# Edits to a minibinder against dihydrofolate reductase

The target was dihydrofolate reductase from Verrucomicrobiae.

Target sequence: MSRPVMKAIVGMASNRVIGKDGDLAWRLPEDLKWFKRVTIGHPIIMGRKTMDSLPNGPLPKRRNVVISRSVSQGPEGFEMVGSCEEAIELLKDEEAIFVIGGAQIYAEMIPQCDEVLLSYVFHPYEGDTFLPQFEGGFELVEVLHRDEDFELRRYRASAR

Starting binder: QDFSRAAYFFALHMLDRFDDNDDDDVEIDVEPFRTPDGRRAFRFTFEFTRDGTRTTVEAVFVEQ

Modelled complex:
Amino acid sequence: MSRPVMKAIVGMASNRVIGKDGDLAWRLPEDLKWFKRVTIGHPIIMGRKTMDSLPNGPLPKRRNVVISRSVSQGPEGFEMVGSCEEAIELLKDEEAIFVIGGAQIYAEMIPQCDEVLLSYVFHPYEGDTFLPQFEGGFELVEVLHRDEDFELRRYRASAR
Amino acid sequence: QDFSRAAYFFALHMLDRFDDNDDDDVEIDVEPFRTPDGRRAFRFTFEFTRDGTRTTVEAVFVEQ
């Protein structure tokens, strides 16, 4: 039985900011549709801070898996695990799984991902959270959308 | 910081609740504004066609 395809999905400004106040609205419509299209029906993996950012609880139509080192019972609809390794084992029979952040979870899991799906915003933005460098282990294989504000990039892990 | 991410996931949650048979047909508009008491807010407008009928849904997310 083959393991699931692991993918990270992330939006990043040109200065690598992934967390910022208020300014992402300019790219939101196409990015929202992209996120839904690729993730719906598949598990998503997130850290505790990202779970806390979900104002309406778990995203519908997906398994919502949360990595927290102080693992205990989480809010209804979330599956809590204590580590990235536990998340991967929990989801080993899935077809594909998506890592959705935040920065620490990306840092730990992107090196194990088969693909990175990047919304690259052409403008720098102020923020306090940055995406760790990943490009050295991946190749840009497709540009799925481009407009004046951003492009959607698919990166594939380089041969090991 | 948290506001932008919460607004993003709010909008995504709303999008997921609509008929998803043809998500590429959805037009999304985002209008930032401030409430009278100065809180940041977004007005999201989702517009799509289902069975030949044009449907518009409006949702507002306000900073806590």

All structures and outcomes below are computed predictions, and none was confirmed by experiment.

## Trial 1: Q1->R, F9->I, L15->Q

With Q1->R, F9->I and L15->Q, predicted binding was far weaker than in the baseline, the starting design. In the binder's first helix, F9 had packed against target T50, S53, L54 and L59, and L15 against target L32, K33 and K36. Smaller or more polar replacements may have suited these surfaces poorly, but the variant could not be placed reliably.

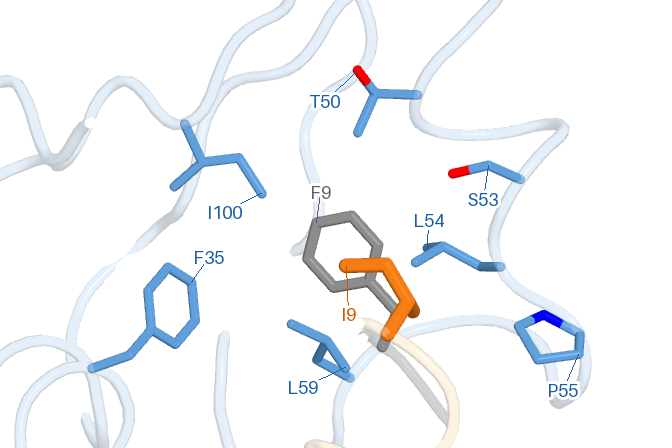
F9->I beside target T50, S53, L54 and L59, with the old side chain gray, the new one orange and target residues blue. Only one of the repeated predictions is pictured each time, with dashes for its possible hydrogen bonds; the text counts only contacts that most of the models share.

## Trial 2: F10->S, F18->R, I28->M

Under F10->S, F18->R and I28->M, the modelled interface became much weaker. Binder I28, on the first strand, had rested on target P29, L32 and K33, whereas both phenylalanines only grazed the target. No dependable binding mode emerged, leaving the cause unresolved.

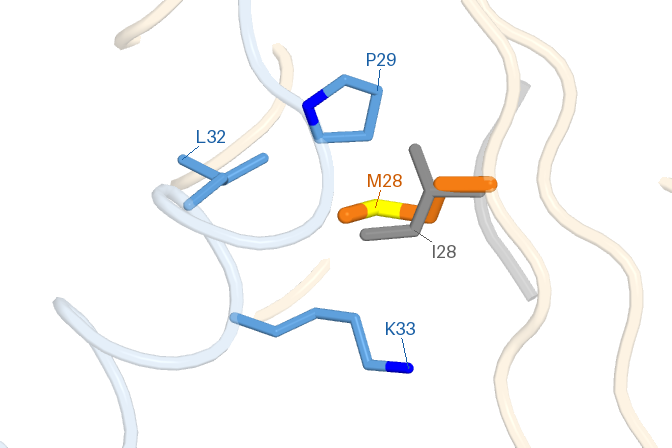
I28->M beside target P29, L32 and K33.

## Trial 3: A6->Y, D16->A, F42->W

With A6->Y, D16->A and F42->W included, the binder tracked the baseline closely in predicted binding. Binder A16 lost the salt bridge to target R62 but kept the packing on P60 and the backbone hydrogen bond to K61, suggesting that the charge was dispensable. Binder Y6 contacted target S53 instead of P55, and W42 made no lasting contact.

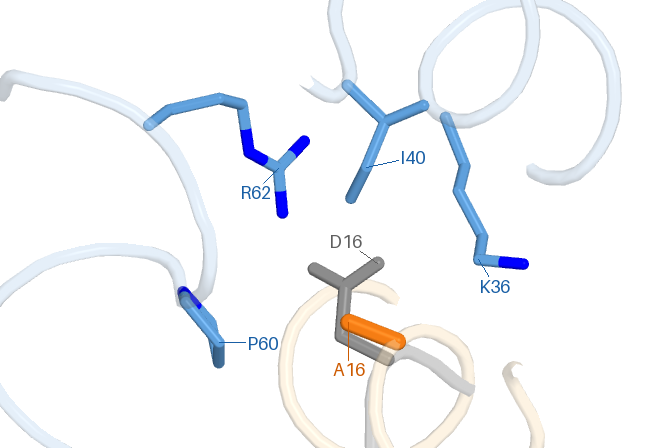
D16->A beside target P60 and R62.

## Trial 4: Q1->D, H13->F, D20->P

When Q1->D, H13->F and D20->P were applied, predicted binding stayed flat. Binder F13 lay against target N56 and P60 as histidine had, so either ring appeared acceptable. Proline at loop position 20 gave up the salt bridge to target K61, and binder D1 remained peripheral.

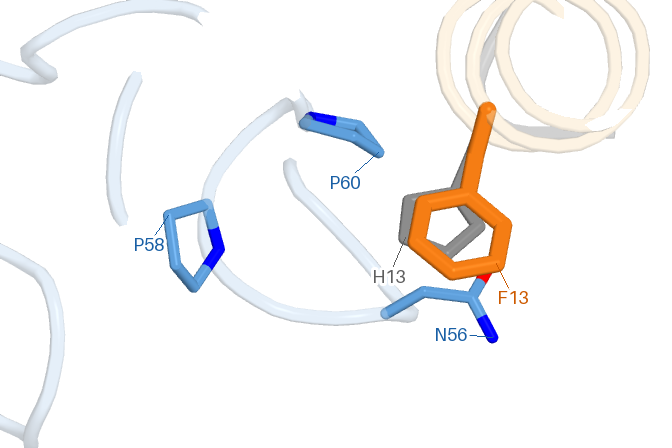
H13->F beside target N56, P58 and P60.

## Trial 5: Q1->R, A6->Y, D23->I

In the Q1->R, A6->Y, D23->I variant, computed binding was weaker than in the baseline. Binder R1 brought a positive charge near target R27, and I23 lost the loop's salt bridge to target K36. Binder Y6 packed on target S53 and P55. Since it had been tolerated in trial 3, the charge changes were the likelier cause.

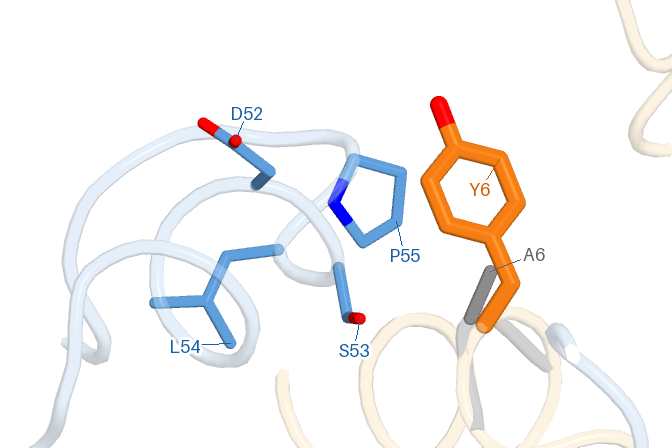
A6->Y beside target S53 and P55.

## Trial 6: A11->Q, D20->Y, F44->L

Under A11->Q, D20->Y and F44->L, the predicted interface weakened. Binder Q11 retained contact with target L32 and hydrogen-bonded to the backbone of W26, while Y20 traded the salt bridge with target K61 for a hydrogen bond to K36. On the second strand, L44 no longer reached target L28. The new polar contacts may not have offset the lost packing.

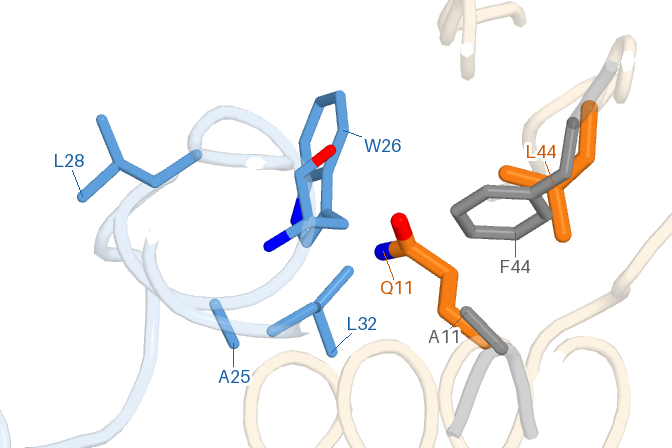
A11->Q and F44->L beside target W26, L28 and L32.

## Trial 7: Q1->D, S4->G, H13->F

Carrying Q1->D, S4->G and H13->F, the binder was predicted to match the baseline. Glycine removed the binder serine's packing on target D21 and its hydrogen bond to the backbone of G22, apparently at little cost. Binder F13 again rested on target N56 and P60, and D1 only brushed target K20.

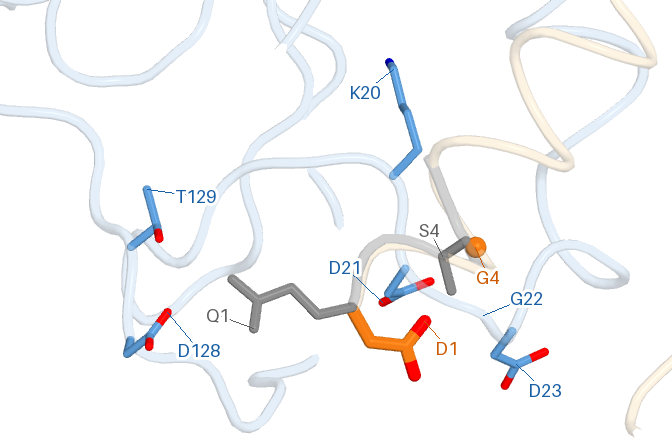
S4->G and Q1->D beside target K20, D21 and G22.

## Trial 8: F10->I, L12->A, V30->Y

When F10->I, L12->A and V30->Y were applied, predicted binding went down. Binder L12 had filled the space among target L32, F35, K36 and L59, which alanine scarcely reached. Binder Y30 spread across target R27, L28, P29 and L32, and I10 packed on target P55. These additions plausibly failed to compensate for the gap at position 12.

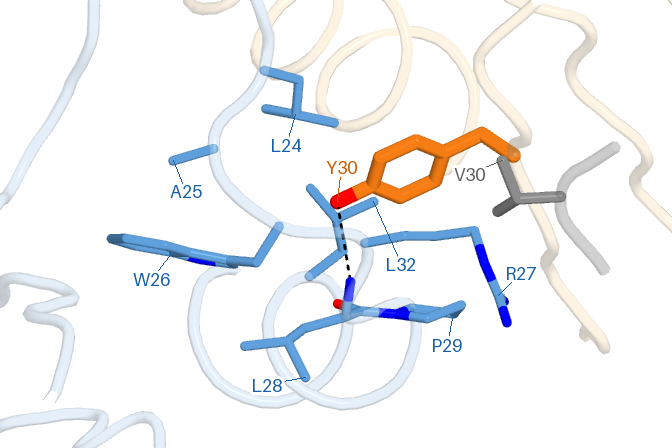
V30->Y beside target R27, L28, P29 and L32.

## Trial 9: F18->D, R40->L, F44->L

In the F18->D, R40->L, F44->L variant, modelled binding fell below the baseline. The binder's second strand lost both the salt bridge from R40 to target D21 and the packing of F44 on target L28, and either loss could have mattered. Binder position 18 stayed marginal to the interface.

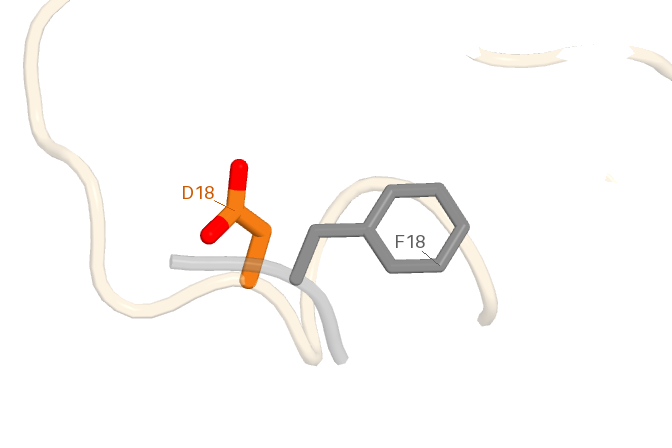
F18->D, with no target residue near enough to be drawn.

## Trial 10: F10->W, F44->H, F61->Y

Under F10->W, F44->H and F61->Y, the computed interface became weaker. Binder W10 packed on target P55, but Y61 on the third strand largely withdrew from that proline. The more polar H44 lost target L28, as leucine had, which suggested that phenylalanine suited this position better than either.

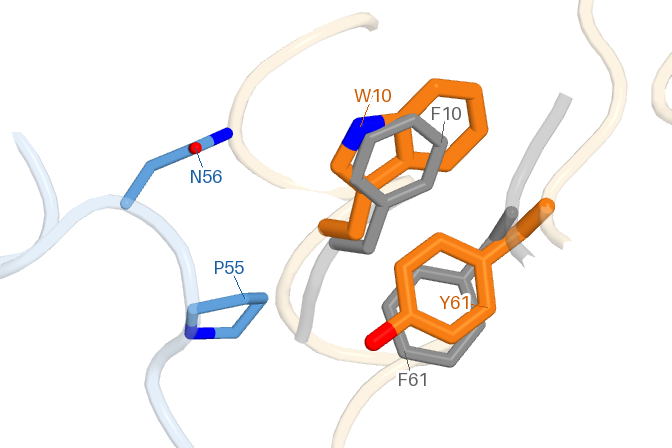
F10->W and F61->Y beside target P55 and N56.

## Trial 11: S4->A, V26->E, V30->R

With S4->A, V26->E and V30->R included, the binder was predicted to underperform the baseline. Binder A4 moved from target D21 and G22 to L24, and E26 gained a salt bridge to target K36. Binder R30 kept contact with target L28 but left P29. A long, charged side chain may have fitted this nonpolar patch less well than valine.

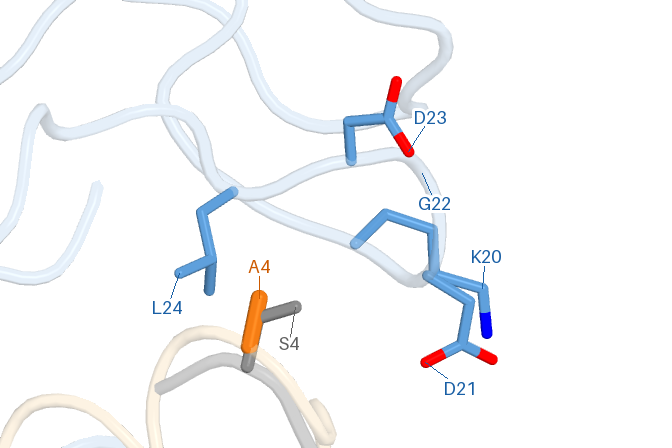
S4->A beside target D21, G22 and L24.

## Trial 12: A6->K, F42->V, V62->I

When A6->K, F42->V and V62->I were applied, predicted binding went up, and this variant became the baseline. Binder K6 packed on target S53, where alanine had touched P55. Binder V42 packed on target L24, whereas phenylalanine had only grazed G22 and A25, so the smaller residue may have let this loop settle closer. Position 62 made no persistent contact before or after, and no single edit could be credited.

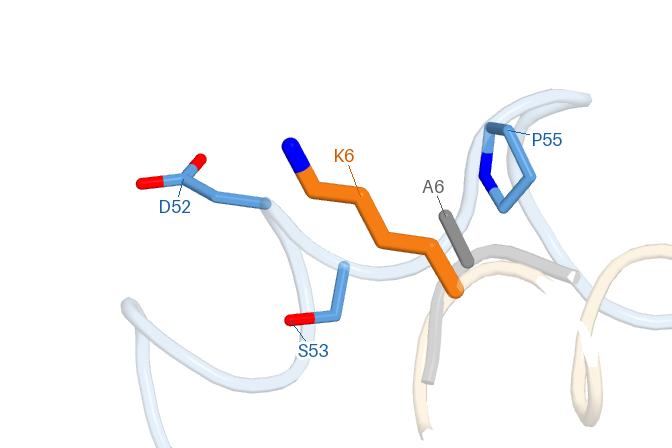
A6->K beside target D52, S53 and P55.

## Trial 13: A11->G, P32->M, F44->L

In the A11->G, P32->M, F44->L variant, predicted binding was far weaker than in the new baseline. Binder G11 lost the contact with target L32 and may also have destabilized the helix. Binder M32 gained packing on target R27. F44 had only brushed target L24 in this baseline, so any cost of leucine there may have been indirect.

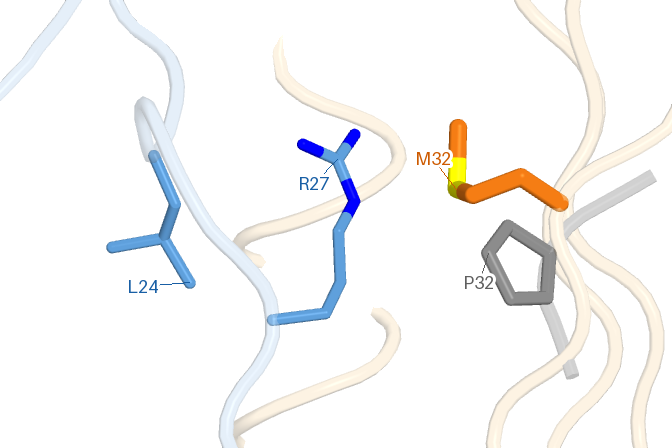
P32->M beside target L24 and R27.

## Trial 14: L12->R, D16->S, R34->Q

Under L12->R, D16->S and R34->Q, the modelled interface became neither stronger nor weaker. Binder R12 left target L32 but kept F35 and formed a salt bridge with D31, so its length and charge may have supplied what alanine could not. Binder S16 replaced the salt bridge to target R62 with a hydrogen bond. Position 34 stayed out of contact.

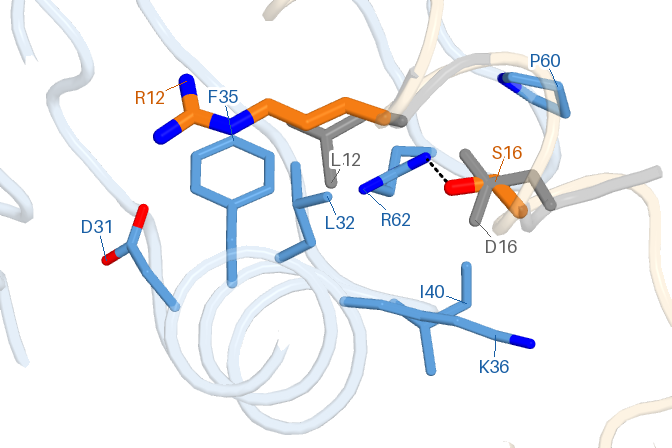
D16->S and L12->R beside target D31, F35, P60 and R62.

## Trial 15: Y8->R, V26->P, V42->L

With Y8->R, V26->P and V42->L, the binder fell short of the baseline in predicted binding. Binder Y8 had hydrogen-bonded to target D31 while packing on L32 and F35. Arginine formed a salt bridge with D31 but lost that packing, a plausible cause of the decline. Binder P26 kept the backbone hydrogen bond to target K33, although nearby D23 lost its salt bridge to target K36. Binder L42 contacted target W26 instead of L24.

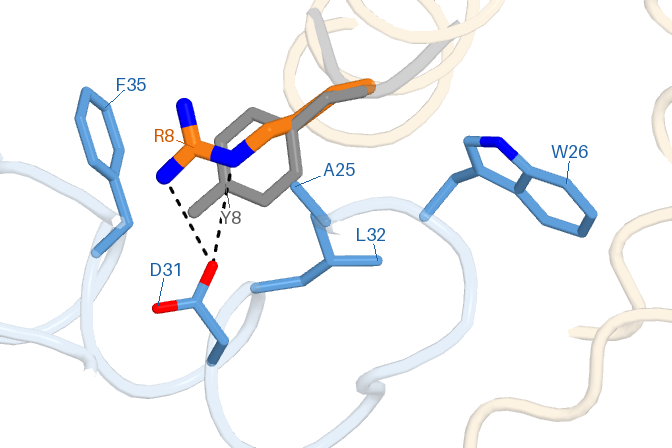
Y8->R beside target D31, L32 and F35.

## Trial 16: D2->N, S4->G, D19->V

When D2->N, S4->G and D19->V were applied, predicted binding rose, and all three edits were kept. Binder V19 exchanged a salt bridge with target K36 for a backbone hydrogen bond, while N2 and G4 touched the target only lightly. Elsewhere, binder H13 gained a hydrogen bond to the backbone of target P58, and binder R40 paired with target D21. Removing a negative charge near that aspartate may have helped, but the contacts offered no clear explanation.

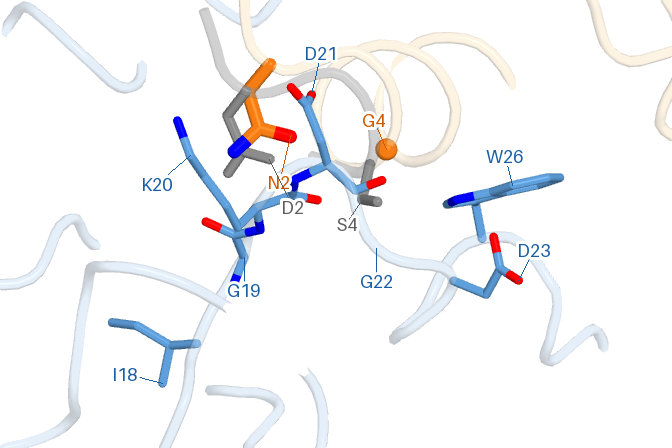
S4->G and D2->N beside target G19, K20, D21 and G22.

## Final design and target preferences

The best design came from trial 16 and carried D2->N, S4->G, A6->K, D19->V, F42->V and V62->I. It was predicted to bind better than the start, with a confidently modelled interface.

Final binder: QNFGRKAYFFALHMLDRFVDNDDDDVEIDVEPFRTPDGRRAVRFTFEFTRDGTRTTVEAVFIEQ

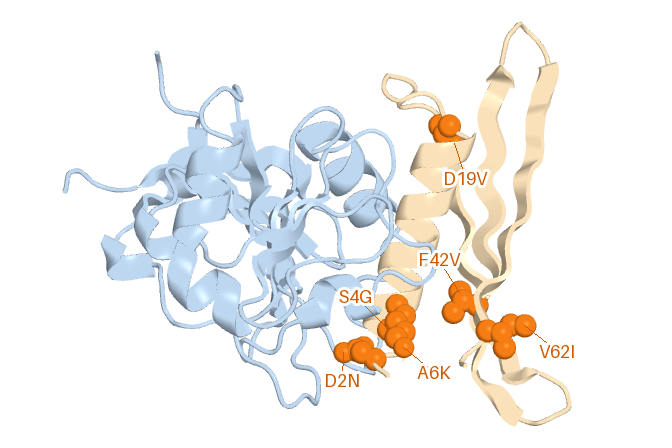
The final complex, with the target pale blue, the binder pale orange and side chains that differ from the start as orange spheres.

The predictions favored a helix with aromatic residues at binder positions 8 and 9. Y8 packed on target W26, L32 and F35 and hydrogen-bonded to D31, while F9 packed on target T50, S53, L54 and I100. Alanine suited binder position 11 against target L32, and leucine suited position 15 against target K36. Binder position 12 appeared to need a sizeable side chain, leucine or arginine, to reach target F35.

On the strands, the favored designs had compact nonpolar residues, with binder I28 and V30 at target P29 and V42 at target W26. They also retained binder R40 opposite target D21 and F61 against target P55. Binder position 13 accepted either ring tested, and position 16 did not appear to need its charge.

Because edits always came in groups, these preferences remained inferences. The predictions argued against arginine at binder position 1, bulky residues at 30, glycine or glutamine at 11, and replacing F10, F18 or F44 despite their limited final contact. They also disfavored giving up nonpolar packing merely to add hydrogen bonds or salt bridges.